# Reading a Nanobody Interface on a SPOR Domain, One Change at a Time

The target is a SPOR domain-containing protein from Chromobacteriaceae.

Target sequence: MYLQLGAFQNQDDADNLKAKLALLGVEAKIQSISVPDKGMVHRVRVGPLNRQDDVDRMRAQLRQDGVNAVVVKAE

Starting nanobody, numbered sequentially from its first residue: QVQLQESGGGLVQAGGSLRLSCAVSGIIVSLFSMYWYRQAPGKQRELVAIILRDGSTNYADSAKGRFTISRDNTKNTVYLQMDNLKPEDTAVYYCNAVRGDDDYWGQGTQVTVSS

The predicted pose of the binder on its target:
Amino acid sequence: MYLQLGAFQNQDDADNLKAKLALLGVEAKIQSISVPDKGMVHRVRVGPLNRQDDVDRMRAQLRQDGVNAVVVKAE
Amino acid sequence: QVQLQESGGGLVQAGGSLRLSCAVSGIIVSLFSMYWYRQAPGKQRELVAIILRDGSTNYADSAKGRFTISRDNTKNTVYLQMDNLKPEDTAVYYCNAVRGDDDYWGQGTQVTVSS
């Protein structure tokens, strides 16, 4: 499982979110993909997270810092 | 071929200073967000400092006031000036270059701070 914290067409916005997360002690990765009708999209994700408890803890930590996360499956 | 090569680590007494260098080839450092991370034995890797593409800098709380990240675009090199070193700063220090899904790491340089 992964937590997705944002999806941006602008690469700088994704890079800036990754930097913000690093300052919060959260190491995120950027996945850049081509999306039909949208072009390149840069997804900011944390994972893999193998346990639901780890997912719940990370989401709670992120919410405290004003970051909302969506649970996604690995792709 | 992208290479990030850290240097400048070593053994230093508490209260001392070191300057780490990250010499970069294969990419232009000013087009990347550049990070310094460190990892002590048995601990998770932790952020130390960031220099963003626009030159702005950010620091982890453990580094604020003691460490300074900088970059020299003419030498394609990133630096970490570490002052007032403490034994808890002992770690392998890694340079990391990020631009979207381009994510490059160096091999690390050992910093050891004796009491």

Every structure here is computed, and every verdict on binding reflects how a structure prediction model scores that variant's interface; nothing was measured.

1. The starting nanobody is the first best design so far. What happens when three changes are made together: S33A in CDR1, and R53K and N58T in CDR2? The variant ranks about the same, so the start is kept. The binder's S33 makes only slight contact with the target's D15, and A33 makes none that lasts. K53 keeps the salt bridge that R53 forms with the target's D12, and T58 still rests against L23, as N58 does. The likely reason for the flat result is that the main chemistry survives: positive charge still meets negative charge at position 53.

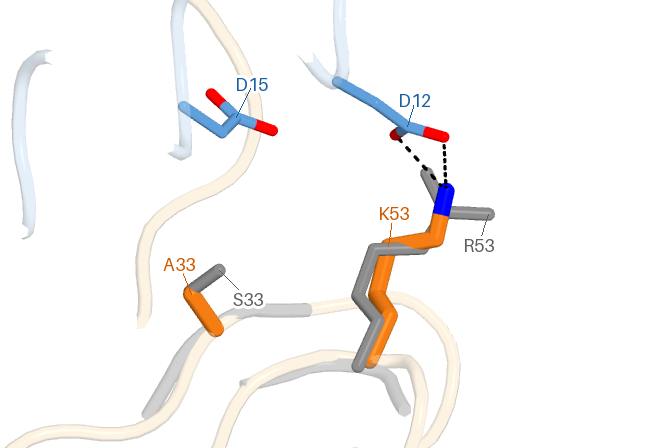
Close-up of R53K and S33A with target residues D12 and D15; the old side chain is gray, the new one orange and the target's residues blue. Throughout, dashed lines are the polar contacts of just the one model drawn; the description keeps to bonds found in a majority of the models.

2. In CDR3, D101 is changed to a smaller, uncharged residue: D101S. Does this help or hurt? The variant ranks better and becomes the best design so far. In the start, the binder's D101 lies against the target's S32. S101 touches I30 and S32 only lightly, so the gain does not come from added contact. One plausible reason is that D101 has no positively charged partner among its contacts, and a small neutral side chain suits that spot better.

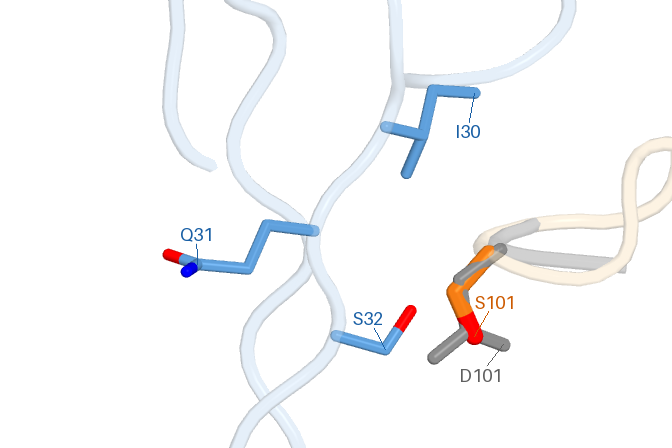
Close-up of D101S with target residues I30, Q31 and S32.

3. Also in CDR3, a greasy side chain is swapped for a polar one of similar size: V98N. How does the variant compare? The predicted effect is neutral, and the best design so far stays as it was. N98 still sits against the target's K18, as V98 does. Two contacts disappear elsewhere, though: the hydrogen bond from the binder's Y35 to the backbone of A19, and the salt bridge between the binder's D103 and K18. The contacts alone don't explain why losing both costs so little.

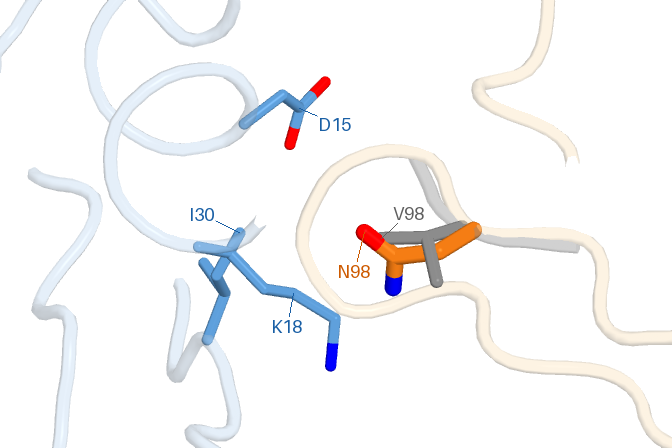
Close-up of V98N with target residues D15, K18 and I30.

4. Position 52 lies in CDR2. What does replacing its leucine with an acid, L52D, do? By the model, the variant is far less likely to bind, and the change is dropped. L52 makes light contact with the target's N16 and A19; D52 keeps only a light touch on N16. The whole pose shifts, and Y35 loses its hydrogen bond to the backbone of A19. A charged group probably fits poorly where a greasy one had been next to an alanine.

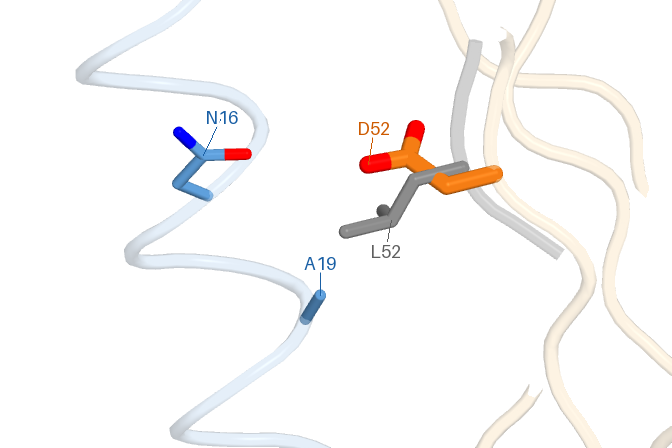
Close-up of L52D with target residues N16 and A19.

5. R53 returns, this time with its charge reversed: R53E. Is the variant better or worse than the best design so far? Neither: it ranks level, and R53 is kept. The salt bridge with the target's D12 is gone, and E53 now sits near two acids, D12 and D15. Like charges repel, so a penalty would be expected, and the contacts don't show why none appears. The result does suggest that this salt bridge contributes little to the predicted binding.

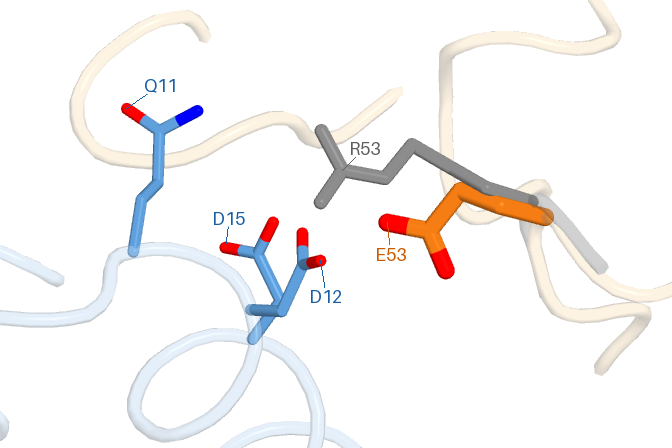
Close-up of R53E with target residues Q11, D12 and D15.

6. Three neighbors in CDR3 change at once: R99L, G100T and S101Q. What becomes of the loop? The variant ranks far lower, and the best design so far is unchanged. In that design, R99 lightly touches the target's Q11 and D15, G100 makes a backbone hydrogen bond to D15, and S101 brushes I30 and S32. With all three replaced, the model no longer settles on a reliable placement, so the new contacts can't be read. Side-chain bulk added along this stretch may be the trouble, but the trial can't say which change matters most.

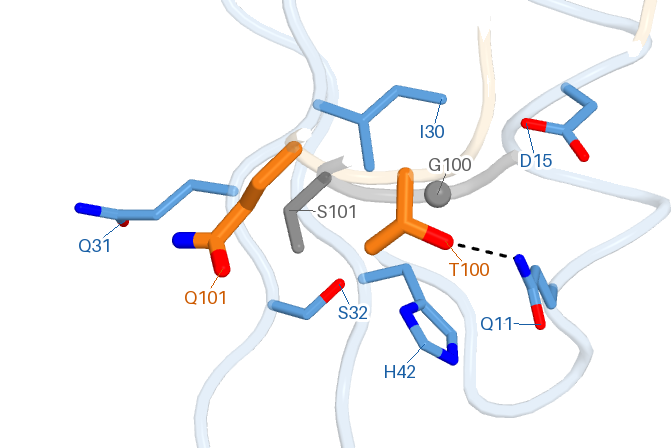
Close-up of G100T and S101Q with target residues Q11, D15, I30, Q31, S32 and H42.

7. Next comes a trio spread over two loops: Y35Q in CDR1, with V98W and D103E in CDR3. Does it improve on the best design so far? It ranks worse and is not carried forward. Y35 had made a hydrogen bond to the backbone of A19 and rested on A19 and A22; Q35 has no lasting contact with the target. The other two positions gain: W98 lies against D15, K18 and A19, and E103 forms salt bridges with both K18 and K29. The loss of the aromatic ring at 35 may outweigh those gains, though three changes made together can't be separated.

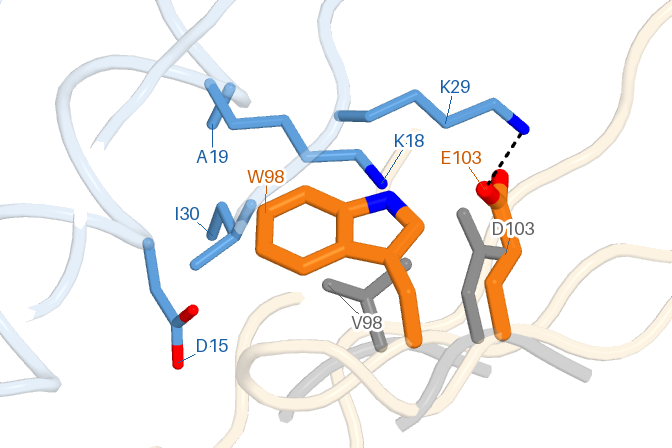
Close-up of V98W and D103E with target residues D15, K18, A19, K29 and I30.

8. Y35F keeps the aromatic ring in CDR1 and removes only the hydroxyl group. Is that enough to keep the predicted binding? No: the variant is predicted to be a far weaker binder, and Y35 stays. F35 still rests on the target's A19, but the hydrogen bond to A19's backbone is lost, as is the contact with A22. Losing the polar hydroxyl probably contributes. It may not be the whole story, since the V98N variant also lacks this hydrogen bond and holds its rank.

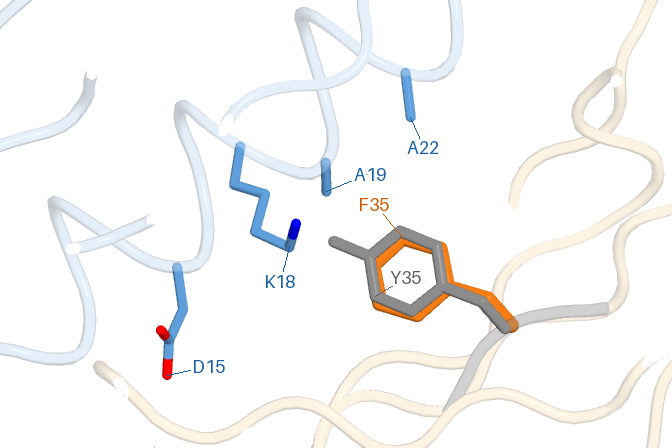
Close-up of Y35F with target residues D15, K18, A19 and A22.

9. What if I50T in CDR2 is combined with R99N and G100L in CDR3? The predicted effect is strongly negative, and the best design so far stands. There, I50 rests on the target's A19 and L23, R99 touches Q11 and D15 lightly, and G100 makes its backbone hydrogen bond to D15. The model finds no dependable pose for the triple variant. T50 is more polar than isoleucine and so suits a greasy patch less well, but the two CDR3 changes could be equally responsible.

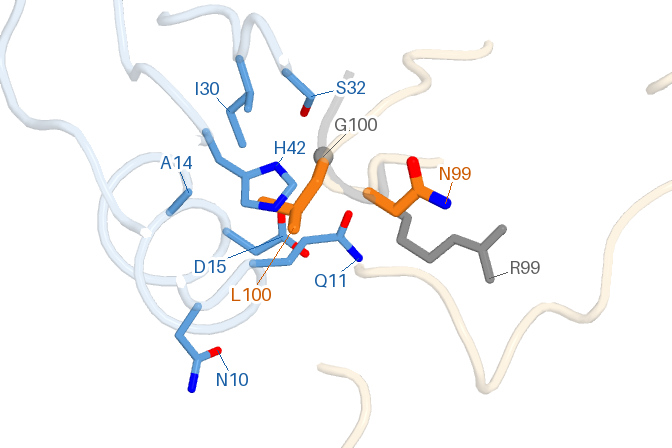
Close-up of G100L and R99N, the variant laid onto the earlier design's pose, with target residues N10, Q11, A14, D15, I30, S32 and H42.

10. V98W, seen before in company, is now made alone. How does tryptophan fare in CDR3 without the other changes? It ranks far worse, and V98 remains. V98 sits against the target's K18, whereas the model can't place the W98 variant with confidence. The size of tryptophan is the likeliest problem. The contacts don't explain why the earlier trio containing W98 falls less far.

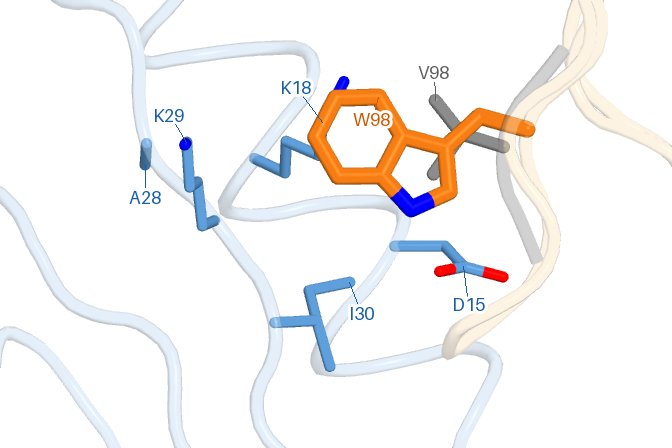
Close-up of V98W with target residues D15, K18, A28, K29 and I30.

11. I50G strips a CDR2 position of its side chain. What does the model make of it? The variant is far less likely to bind, by its estimate, and I50 is kept. The isoleucine rests on the target's A19 and L23, both nonpolar; glycine has no side chain to offer them, and the predicted pose becomes unreliable. Loss of greasy contact is a reasonable explanation.

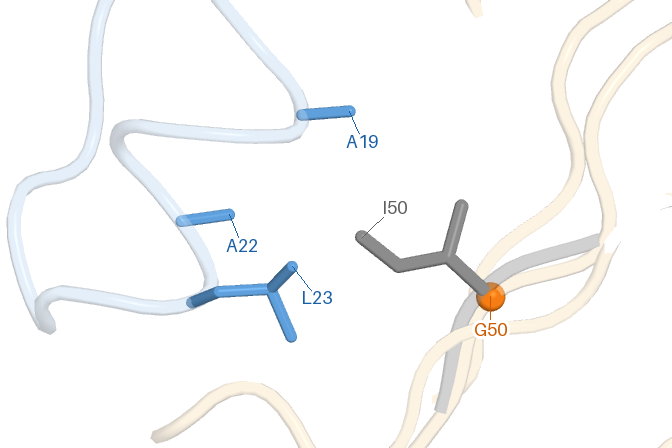
Close-up of I50G, the variant laid onto the earlier design's pose, with target residues A19, A22 and L23.

12. Three changes alter charge together: D54S in CDR2, and G100R and D103R in CDR3. Where does this leave the variant? Far below the best design so far, which is retained. D54 has no lasting contact with the target, G100 makes a backbone hydrogen bond to D15, and D103 forms a salt bridge with K18. No trustworthy pose emerges for the variant. R103 would set positive charge against the positive K18, a probable source of trouble, though the arginine at 100 may matter as much.

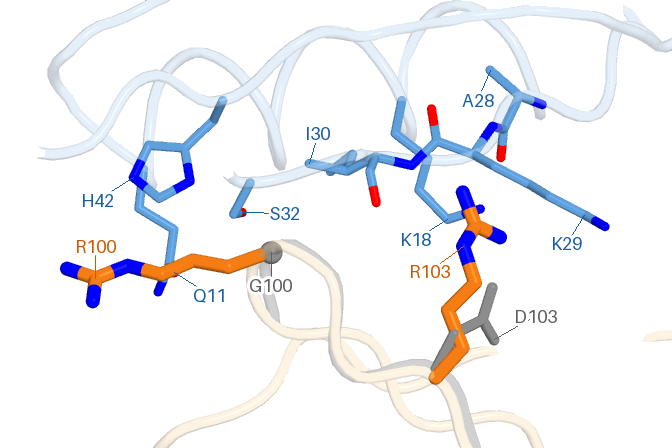
Close-up of G100R and D103R, the variant laid onto the earlier design's pose, with target residues Q11, K18, A28, K29, I30, S32 and H42.

13. Can a long, positively charged side chain stand in for the tyrosine in CDR1, as Y35R? The model predicts severely impaired binding, and Y35 stays. The tyrosine's hydrogen bond to the backbone of A19 and its contact with A19 and A22 have no dependable replacement, because the variant's pose is uncertain. Arginine's charge is probably a poor match for two alanines.

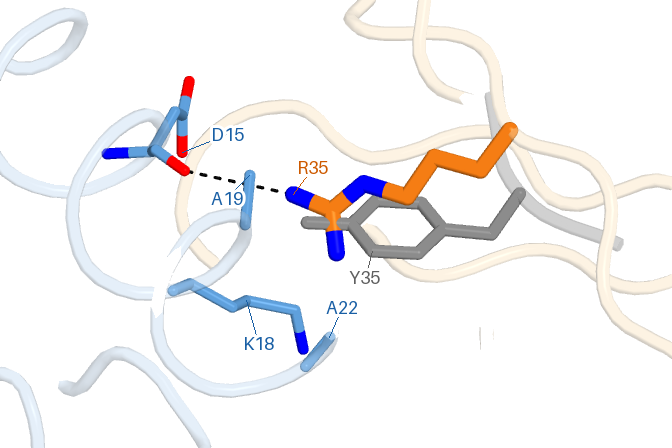
Close-up of Y35R with target residues D15, K18, A19 and A22.

14. Larger side chains go in at three places: R53Y in CDR2, with G100W and S101L in CDR3. Do they strengthen the interface? The variant ranks far worse and is set aside. Yet its contacts look richer. Y53 trades the salt bridge with D12 for contact with D12 and N16 and a hydrogen bond to N16. W100 keeps the backbone hydrogen bond to D15 while adding a hydrogen bond to Q11 and contact with it, and L101 rests on S32. These contacts don't explain the drop; crowding by the bulkier groups is only a possibility.

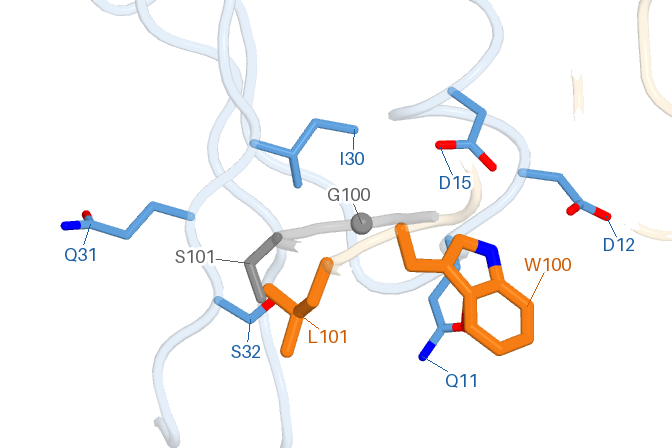
Close-up of G100W and S101L with target residues Q11, D12, D15, I30, Q31 and S32.

15. At position 98 in CDR3, valine is now trimmed: V98A. What does a smaller side chain do there? The variant ranks better and becomes the best design so far, with A98 carried forward. A98 only grazes the target's K18, where V98 rests against it, and Y35 loses its hydrogen bond to the backbone of A19. On contacts alone this should look weaker, so they don't account for the gain. Less bulk may simply suit this spot.

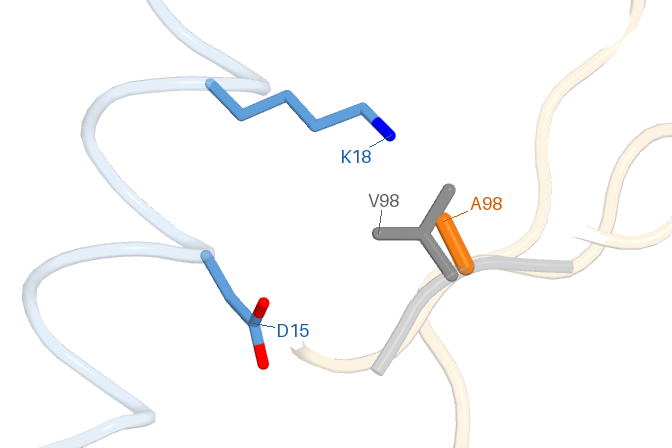
Close-up of V98A with target residues D15 and K18.

16. Three changes are added to that design: R53P and N58F in CDR2, and G100V in CDR3. What is their combined effect? The predicted effect is positive, and all three join the best design so far. P53 has no lasting contact, so the salt bridge with D12 is given up. F58 rests on L23, as N58 did. V100 keeps the backbone hydrogen bond to D15 and gains contact with Q11 and H42. Added greasy surface at 58 and 100 may help, but no single change can claim the credit.

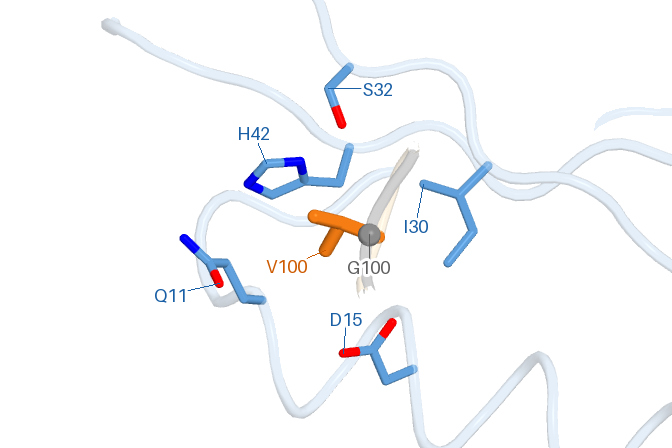
Close-up of G100V with target residues Q11, D15, I30, S32 and H42.

17. F58Y puts a hydroxyl group on the new aromatic ring in CDR2. Does it matter? Hardly: the variant ranks about the same, and F58 is kept. Both side chains rest on the target's L23, and the added hydroxyl gains no listed partner. The shared aromatic ring probably explains the similarity.

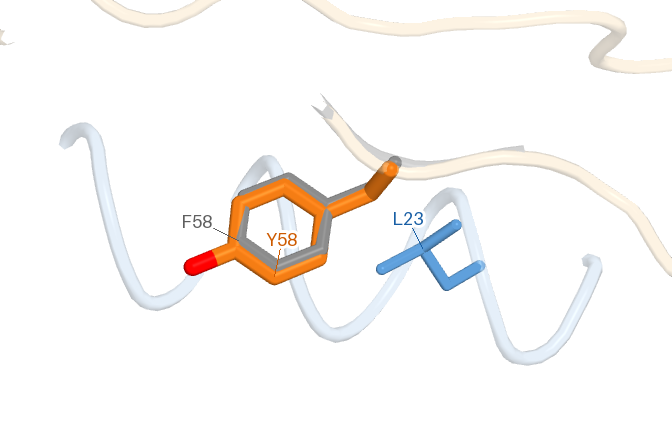
Close-up of F58Y with target residue L23.

The overall best is therefore the design carrying R53P, N58F, V98A, G100V and D101S. It ranks far better than the start, and the model is confident of its predicted interface, in which Y35 again has its hydrogen bond to the backbone of A19.

Final design: QVQLQESGGGLVQAGGSLRLSCAVSGIIVSLFSMYWYRQAPGKQRELVAIILPDGSTFYADSAKGRFTISRDNTKNTVYLQMDNLKPEDTAVYYCNAARVSDDYWGQGTQVTVSS

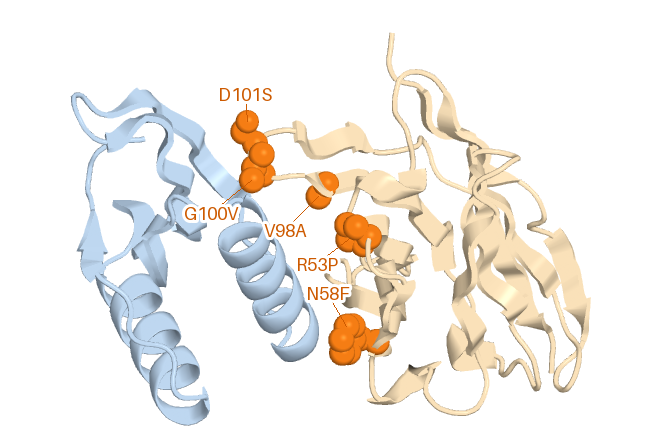
The whole final complex, with the target pale blue, the binder pale orange, and the side chains that differ from the start shown as orange spheres.

What does this target want from a binder? The predictions favor a greasy core facing the target's A19, A22 and L23. At 50, isoleucine serves well, and glycine is strongly disfavored. At 35, tyrosine is the best residue tried: phenylalanine and arginine each rank far worse, and glutamine appears only in a losing trio. Its hydrogen bond is not the whole explanation, because V98A improves the ranking without it. At 52, leucine should not give way to an acid. At 58, an aromatic ring over L23 looks suitable, with F and Y about equal, though the step from asparagine was never tested alone.

CDR3 favors restraint. Position 98 prefers a small side chain: alanine ranks above valine, asparagine matches valine, and tryptophan alone ranks far worse. Small, neutral serine beats aspartate at 101. Valine at 100 belongs to a successful trio, while threonine, leucine, arginine and tryptophan there appear only in failing ones, so its own value remains uncertain.

Charge matters unevenly. Position 53 tolerates lysine or glutamate, and proline sits there in the final design, so a salt bridge with D12 seems dispensable. An acid at 103 facing K18 is sensible to keep, though its separate worth is untested. R45, paired with E27, and L47, resting on A22 and L23, were never varied; keeping them is the cautious choice. Above all, a longer list of contacts does not guarantee a better predicted binder.